Scientist: The target is a zeta-class glutathione S-transferase, maleylacetoacetate isomerase, from Gammaproteobacteria: MASMILYSYSKSSSAFRVRIALNLKSIAYDIHAVNLLPDNTGGQAENWHEDYLSINPQGLVPALSVDEQIISQSSAIMEYLQEVYPETPLLPENTLQRAYVRSLVQIISCDIQPLNNLRVLDYLKTQFNCNKTQIDQWYSQWISEGLTAFEKQLNTHSHQKGFCAGDNPGLADAFLIPQLYNARRYQCDISHLKQCTFIEKNCLTIRAFQDALPENQADYIT

The starting design is a 65-residue minibinder: HRDDRADPLEDYDIEELIPILLDINEDLREARDDGDGDGDEEADKRADEIIDLIIAKRKERREER

The predicted pose of the binder on its target:
């Protein structure tokens, strides 16, 4: 059996995705917490320390160690997990349905989360002198555009399914729930996303999702 | 009116809360499909309360180990 360590920060949307996938597949793993916030002395956050940058040069979480070999990028990690551990599949068998699922995933991984990553928000604050109201408007903009498109795709392709692509949660659900979590955390109005929130409620009845929640991680601080 | 006077939701365990949430969620979906989107605010609020309880109880079980 492979030895797995997930480098994770509890509130990281991308780390949350990988926790969901590992839990859904019943894969045993250890958490190595990486604090993305500066310490109380104003020192550099752990993800920018040289010991972490030697693991992941991007300074981002997650990173997955598999028998001491590192995979970065949550999408790449989850594709690896699906290829090596095909049980409890994250992707459907049909190639067009796999493309549909990946297109949903990429709305979040390419078009929402990178624009709303902590390092982008910090750049807006420090380099463009954006205040909190402007940062909140920025954050809500990309969630609104991306999740509205996500919702329309669900209504077209999955309107009577309990999850994004069928009767079981998979890859798109593992991306959607962390994005909705962050939308709520930043007080974005998602009340109109009826199919997304229907799926969210279904997912949150499943232990794999519950155990992956930031609140249930050892490094979670309210 | 028995549901209004049943035991408080915080007294239910996770395994009891899940089917309650699933029933509410199905009702929300059916109301949406019927075009009754504005009438669901109370049901949405109740679902959110149950989710918060499930999260809290899952954390409590983990800490008890």
């Amino acid at each position: 059996m492979a030895s797995m360590i997930l480098y994770s920060y509890s509130k990281s949307s991308s780390a949350f995705r990988v926790r969901i996938a590992l839990n859904l597949k019943s894969i045993a793993y250890d958490i190595h917490a990486v604090n993305l916030l500066p310490d109380n002395t104003g020192g550099q956050a752990e993800n920018w320390h040289e010991d972490y940058l030697s693991i992941n040069p991007q300074g981002l979480v997650p990173a997955l160690s598999v028998d001491e070999q590192i995979i970065s990028q949550s999408s790449a990690i989850m594709e690896y997990l699906q290829e090596v551990y095909p049980e409890t599949p994250l992707l459907p068998e049909n190639t067009l349905q796999r493309a549909y699922v990946r297109s949903l995933v990429q709305i979040i991984s390419c078009d929402i989360q990178p624009l709303n990553n902590l390092r982008v928000l910090d750049y807006l604050k420090t380099q463009f002198n954006c205040n909190k109201t402007q940062i909140d408007q920025w954050y809500s903009q990309w969630i609104s555009e991306g999740l509205t498109a996500f919702e329309k795709q669900l209504n077209t392709h999955s309107h009577q399914k309990g999850f994004c692509a069928g009767d079981n949660p998979g890859l798109a659900d593992a991306f959607l729930i962390p994005q909705l979590y962050n939308a709520r955390r930043y007080q974005c109005d998602i009340s109109h996303l009826k199919q997304c929130t229907f799926i969210e409620k279904n997912c949150l009845t499943i232990r794999a999702f519950q155990d992956a929640l930031p609140e249930n991680q050892a490094d979670y601080i309210t | 009116h028995r549901d209004d006077r049943a035991d408080p939701l915080e007294d239910y365990d996770i395994e009891e809360l899940i089917p309650i949430l699933l029933d509410i969620n199905e009702d929300l979906r059916e109301a949406r499909d019927d075009g009754d989107g504005d009438g669901d605010e109370e049901a949405d609020k109740r679902a959110d309360e149950i989710i918060d309880l499930i999260i809290a109880k899952r954390k409590e079980r983990r800490e008890e180990r």

How does it sit?

Colleague: Two binder helices lie against a mostly helical patch. The first touches target residues from K194 to T205, the second from K201 to N216. Every residue we mention above 65 is the target's. Structures and binding outcomes alike are computed predictions, not measurements.

Scientist: Take L21V, N25D and I54F. L21 packs on T205 and I54 on Q210, while N25 lies against F198 and K201, hydrogen bonding to N202 and the F198 backbone. Is this variant better, worse or the same?

Colleague: Far worse, by prediction, with no reliable placement. Aspartate lacks asparagine's hydrogen-bond donor, which may matter, but three things change together.

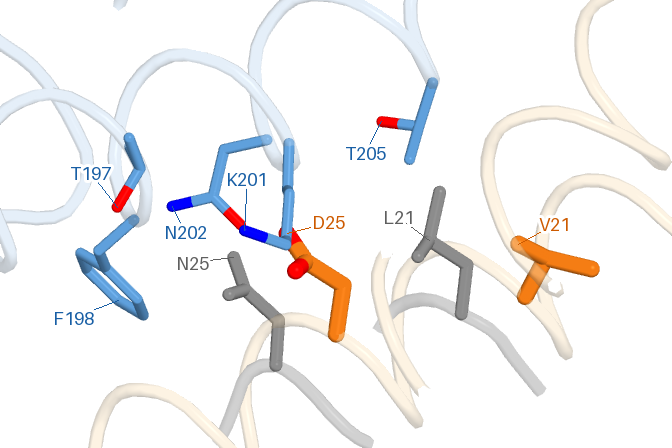
N25D and L21V overlaid on the earlier pose near F198, K201, N202 and T205, with old side chains gray, new ones orange and target residues blue. Each close-up shows one of several predicted models, with close polar atoms joined by dashes; only those that persist from model to model count as bonds in the text.

Scientist: Does predicted binding improve with L21N, N25K and I55G? I55 rests on L213.

Colleague: No, it declines sharply, and the pose is again uncertain. Losing two hydrophobic side chains and the N25 amide could each contribute.

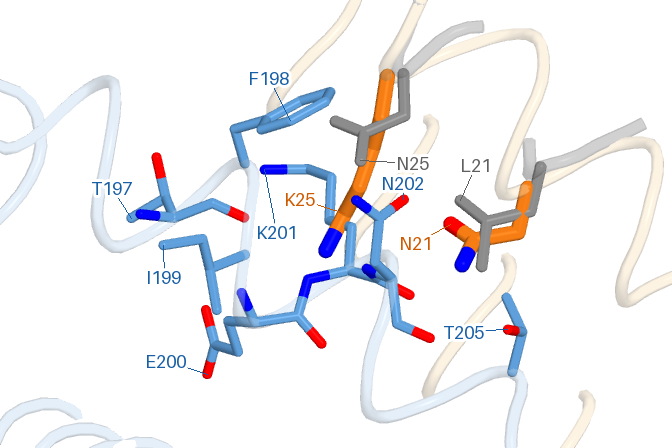
N25K and L21N overlaid on the earlier pose near F198, K201, N202 and T205.

Scientist: What about R29H, R32W, D48N and E63R? R29 packs on F198, R32 touches K194 and hydrogen bonds to Q195, D48 grazes K201, and E63 has no steady contact. A stronger binder?

Colleague: Yes, predicted stronger, so this becomes the reference. H29 keeps F198 and takes over bonding to Q195, while W32 lies against H159 and K194. Elsewhere, E26 reaches F198 and R62 pairs with D211. The rings plausibly cover this end well, though no substitution is isolated.

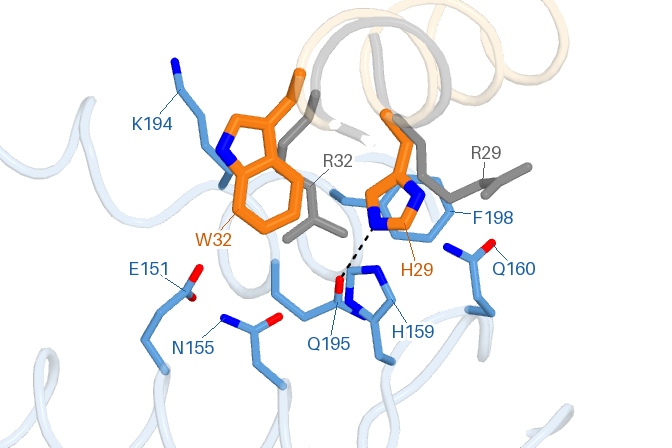
R32W and R29H near H159, K194, Q195 and F198.

Scientist: Where do E15D, I51L, L53T and K59R leave us? I51 packs on K201 and L204, K59 brushes E215 and N216, and the others make no lasting contact.

Colleague: About the same in the model, so the reference stays. L51 keeps both partners. R59 bonds to the E215 backbone, but E26 and I54 lose their packing, perhaps offsetting that.

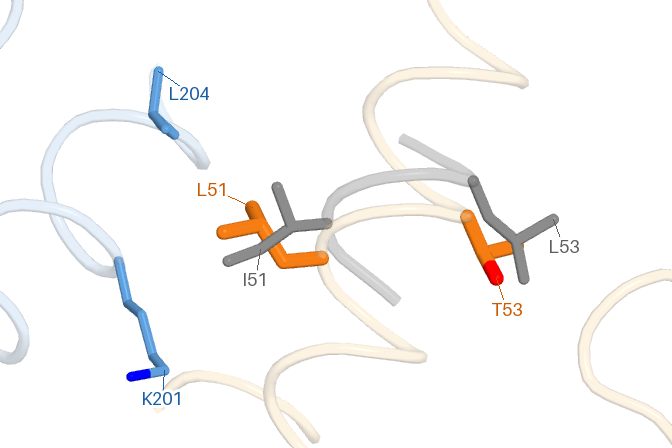
I51L and L53T near K201 and L204.

Scientist: Do D3A, D4E, D44N and R62L improve binding? The first two are loop residues off the interface. D44 forms a salt bridge with K201. R62 forms one with D211 and bonds to the N216 backbone.

Colleague: No, predicted binding is on a par. Both bridges go, but L62 still packs on D211 and N216, and R58 picks up a bridge to D211, which may compensate.

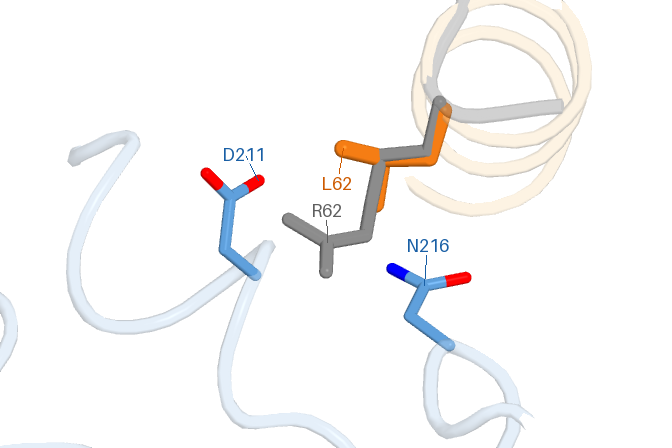
R62L beside D211 and N216.

Scientist: Next are E26S, W32Q, R58L and K59S. E26 touches F198, W32 covers H159 and K194, and R58 packs on R207 and Q210, hydrogen bonding to the latter. Stronger?

Colleague: No, much weaker, as modelled. Q32 and S59 gain backbone hydrogen bonds, but the contacts with H159 and R207 go, as do E26's packing and R62's salt bridge. Smaller side chains probably cover too little.

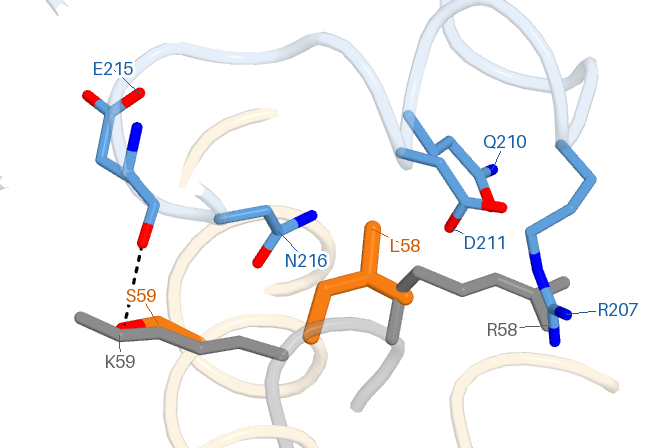
R58L and K59S near R207, Q210, D211, E215 and N216.

Scientist: How do L21A, L22F, R58E and R62K compare? Both leucines pack on T205, and R58 sits near the like-charged R207.

Colleague: The prediction is far worse. E58 bridges to R207 but lies near the negative D211. A21 hardly reaches T205, F22 shifts to N202, and K62 only grazes D211. One new charge pair apparently cannot repay those losses.

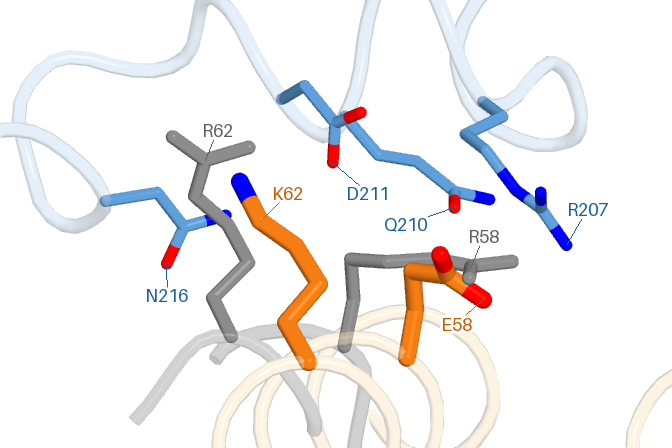
R58E and R62K near R207, Q210, D211 and N216.

Scientist: Is binding improved by N25Y, E26W and R58W, which put aromatics at two F198 contacts and beside R207?

Colleague: No, it is predicted to fall steeply, without a dependable pose. Tyrosine may be too bulky for the space N25 occupies.

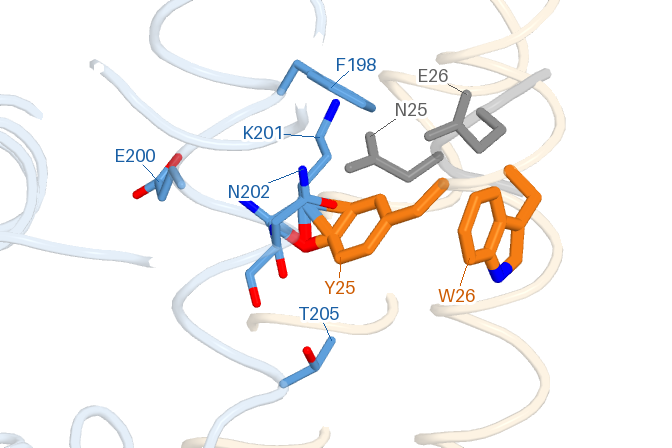
N25Y and E26W near F198, K201, N202 and T205.

Scientist: Do I18Q, R58N and R62H make a stronger binder? I18 packs on T205, and the arginines span R207, Q210, D211 and N216.

Colleague: No, a far weaker one, computationally. Q18 bonds to the T205 backbone and N58 to Q210 and N216, yet the D211 bridge disappears and the binder's R61 nears R207. Extra hydrogen bonds seem a poor substitute for reach and charge.

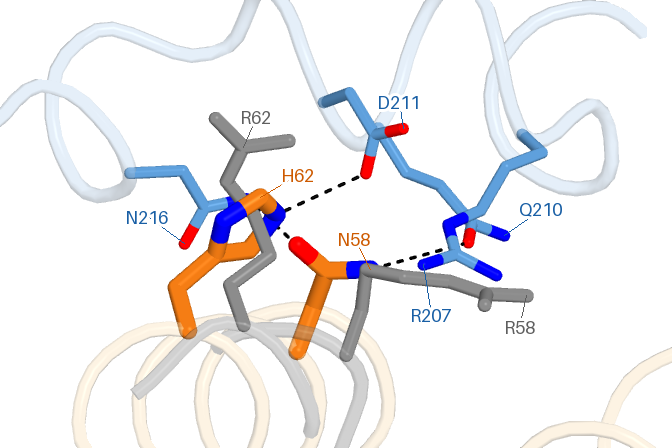
R58N and R62H near R207, Q210, D211 and N216.

Scientist: Consider L21W, N25T, W32Y and I55F, at the contacts with T205, F198, K194 and L213 respectively. Better, worse or level?

Colleague: Predicted far worse. The model finds no convincing pose, so contacts cannot tell us which substitution is responsible.

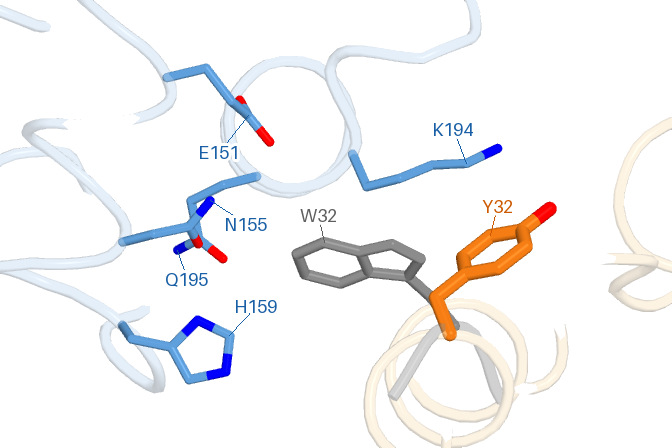
W32Y overlaid on the earlier pose near H159, K194 and Q195.

Scientist: Is there any improvement with D7A, L28T, H29R and R62L? D7 is off the interface, L28 grazes K201, H29 holds Q195 and F198, and R62 pairs with D211.

Colleague: No, modelled binding is comparable. T28 loses contact, while R29 keeps F198 and reaches Q160 and the K161 backbone. R58 again takes over D211, suggesting position 62 needn't be charged.

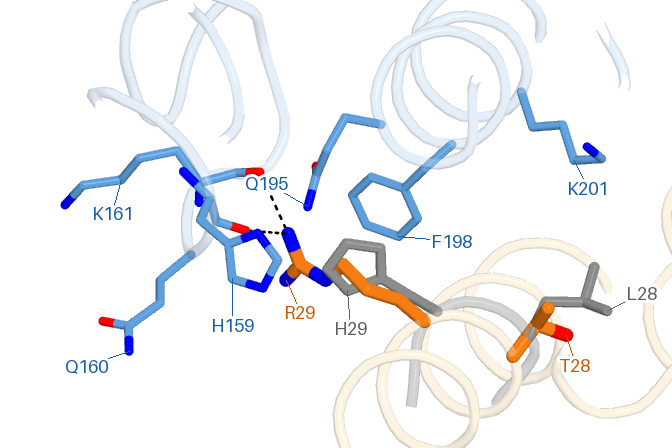
H29R and L28T near Q160, K161, Q195, F198 and K201.

Scientist: And E26R, L28F, H29V and R58L, changing residues that meet F198, K201, Q195 and Q210? Does that bind more strongly?

Colleague: No, it is expected to be much weaker, and its placement is unclear. Valine and leucine cannot make the side-chain hydrogen bonds of H29 and R58, which is one possible cause.

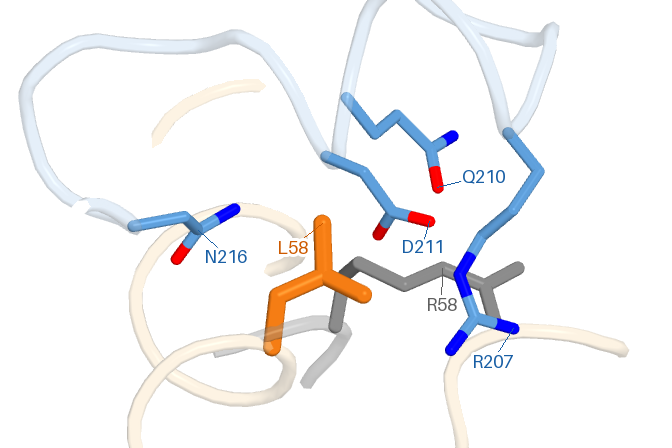
R58L near R207, Q210, D211 and N216.

Scientist: How does the variant with N25E, H29L, K59T and R62H fare? N25 bonds to F198 and N202, H29 to Q195, and R62 to D211 and N216, which K59 brushes.

Colleague: Far worse, the model says. E25 and L29 keep only their packing on F198, and L21 and L22 leave T205. T59 bonds to N216 and H62 to D211, but the first helix has probably lost its seating.

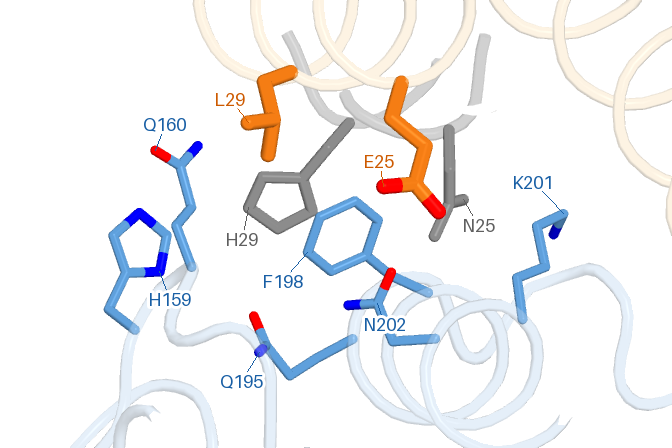
N25E and H29L near Q195, F198, K201 and N202.

Scientist: Does binding improve with R46M, I51L and R62L? R46 has no steady contact, I51 sits on K201 and L204, and R62 on D211 and N216.

Colleague: Yes, predicted binding improves, and this is the new reference. Both leucines keep those partners, R58 bridges to D211, L22 gains N202, and M46 stays off the target. Each leucine also appears in variants that merely tie, so the contacts don't fully explain the gain.

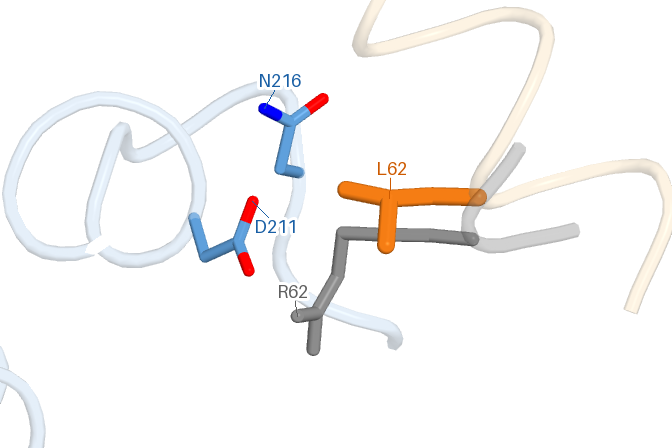
R62L beside D211 and N216.

Scientist: Are L21F, L22I and L62A stronger together? L21 touches T205, L22 touches N202 and T205, and L62 covers D211 and N216.

Colleague: No, predicted much weaker. F21 adds K201, but I22 barely reaches its partners and A62 loses both. N25 and A47 stop packing on K201, and I55 leaves L213. The larger ring may disturb the fit.

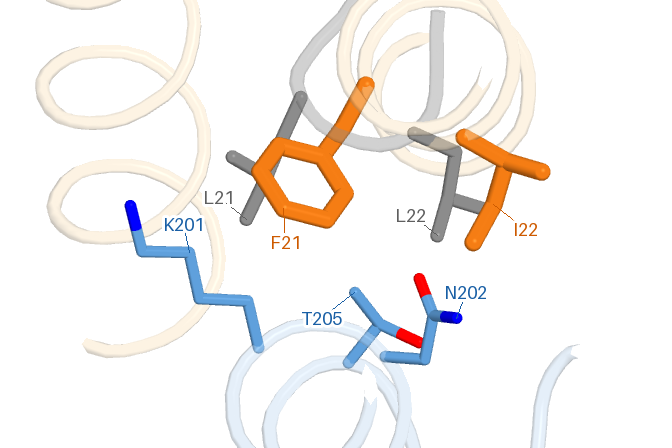
L21F and L22I near K201, N202 and T205.

Scientist: Which way do L51V, R58W and L62S go? L51 spans K201 and L204, and both R58 and L62 meet D211.

Colleague: Far worse, by prediction. V51 keeps only L204, S62 loses contact, and W58 packs on R207 and Q210 without the salt bridge. Lost reach and charge are likely causes.

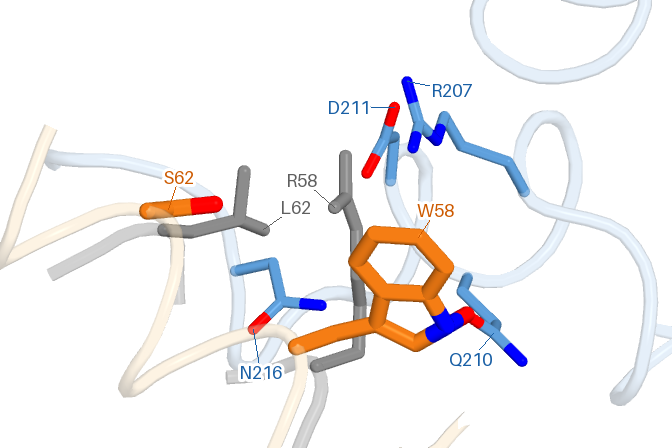
R58W and L62S near R207, Q210, D211 and N216.

Scientist: Do H29E, L51I, L62D and R63N improve things? H29 bonds to Q195, positions 51 and 62 pack as before, and R63 is free.

Colleague: No, computed binding drops markedly. E29 loses Q195, though I51 keeps its contacts. D62 pairs with R207 but sits near D211, and R58's bridge breaks. Acid beside D211 again looks unhelpful.

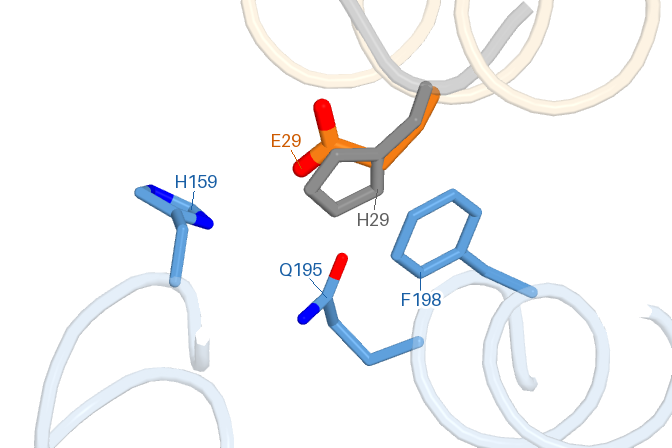
H29E near H159, Q195 and F198.

Scientist: Take E26H, R58M, K59R and R63M. E26 grazes F198, K59 grazes E215 and N216, R63 is free, and R58 bridges to D211. Stronger?

Colleague: No, far weaker in the model. H26 and M63 add no real contact, and R59 bonds to the E215 backbone. M58 retains the packing but not the bridge, and L62 slips off D211. That points to arginine's charged tip, though position 58 never changes alone.

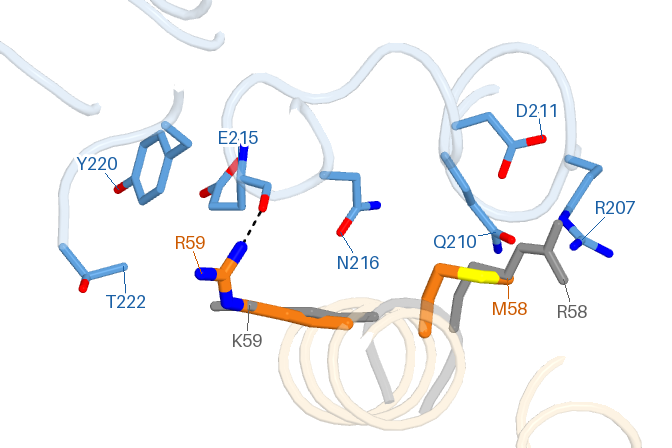
R58M and K59R near R207, Q210, D211, E215 and N216.

Scientist: Which design comes out best overall?

Colleague: The one carrying R29H, R32W, R46M, D48N, I51L, R62L and E63R, predicted to bind better than the start, with a confidently modelled interface: HRDDRADPLEDYDIEELIPILLDINEDLHEAWDDGDGDGDEEADKMANEILDLIIAKRKERLRER

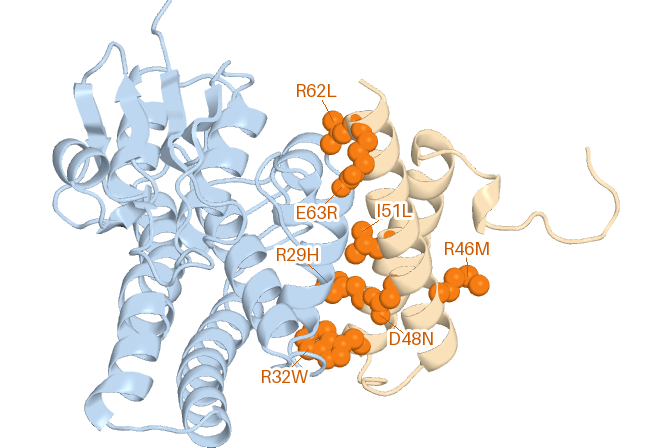
The final complex, with the target pale blue, the binder pale orange and side chains that differ from the start as orange spheres.

Scientist: So what does this target want?

Colleague: On the first helix, the predictions favor aliphatic side chains at 18, 21 and 22 around T205, and asparagine at 25 bonding to F198 and N202. Histidine or arginine suits 29, against F198, and the best design has tryptophan at 32, on K194. On the second, they favor leucine or isoleucine at 51 over K201 and L204, isoleucine at 55 on L213, arginine at 58 along Q210 and D211, and leucine or arginine at 62 to reach D211 and N216.

They disfavor replacing L21, N25 or R58, shrinking 51 or 62, and placing acids near D211, even to pair with R207. Since substitutions always come in groups, each preference remains an inference.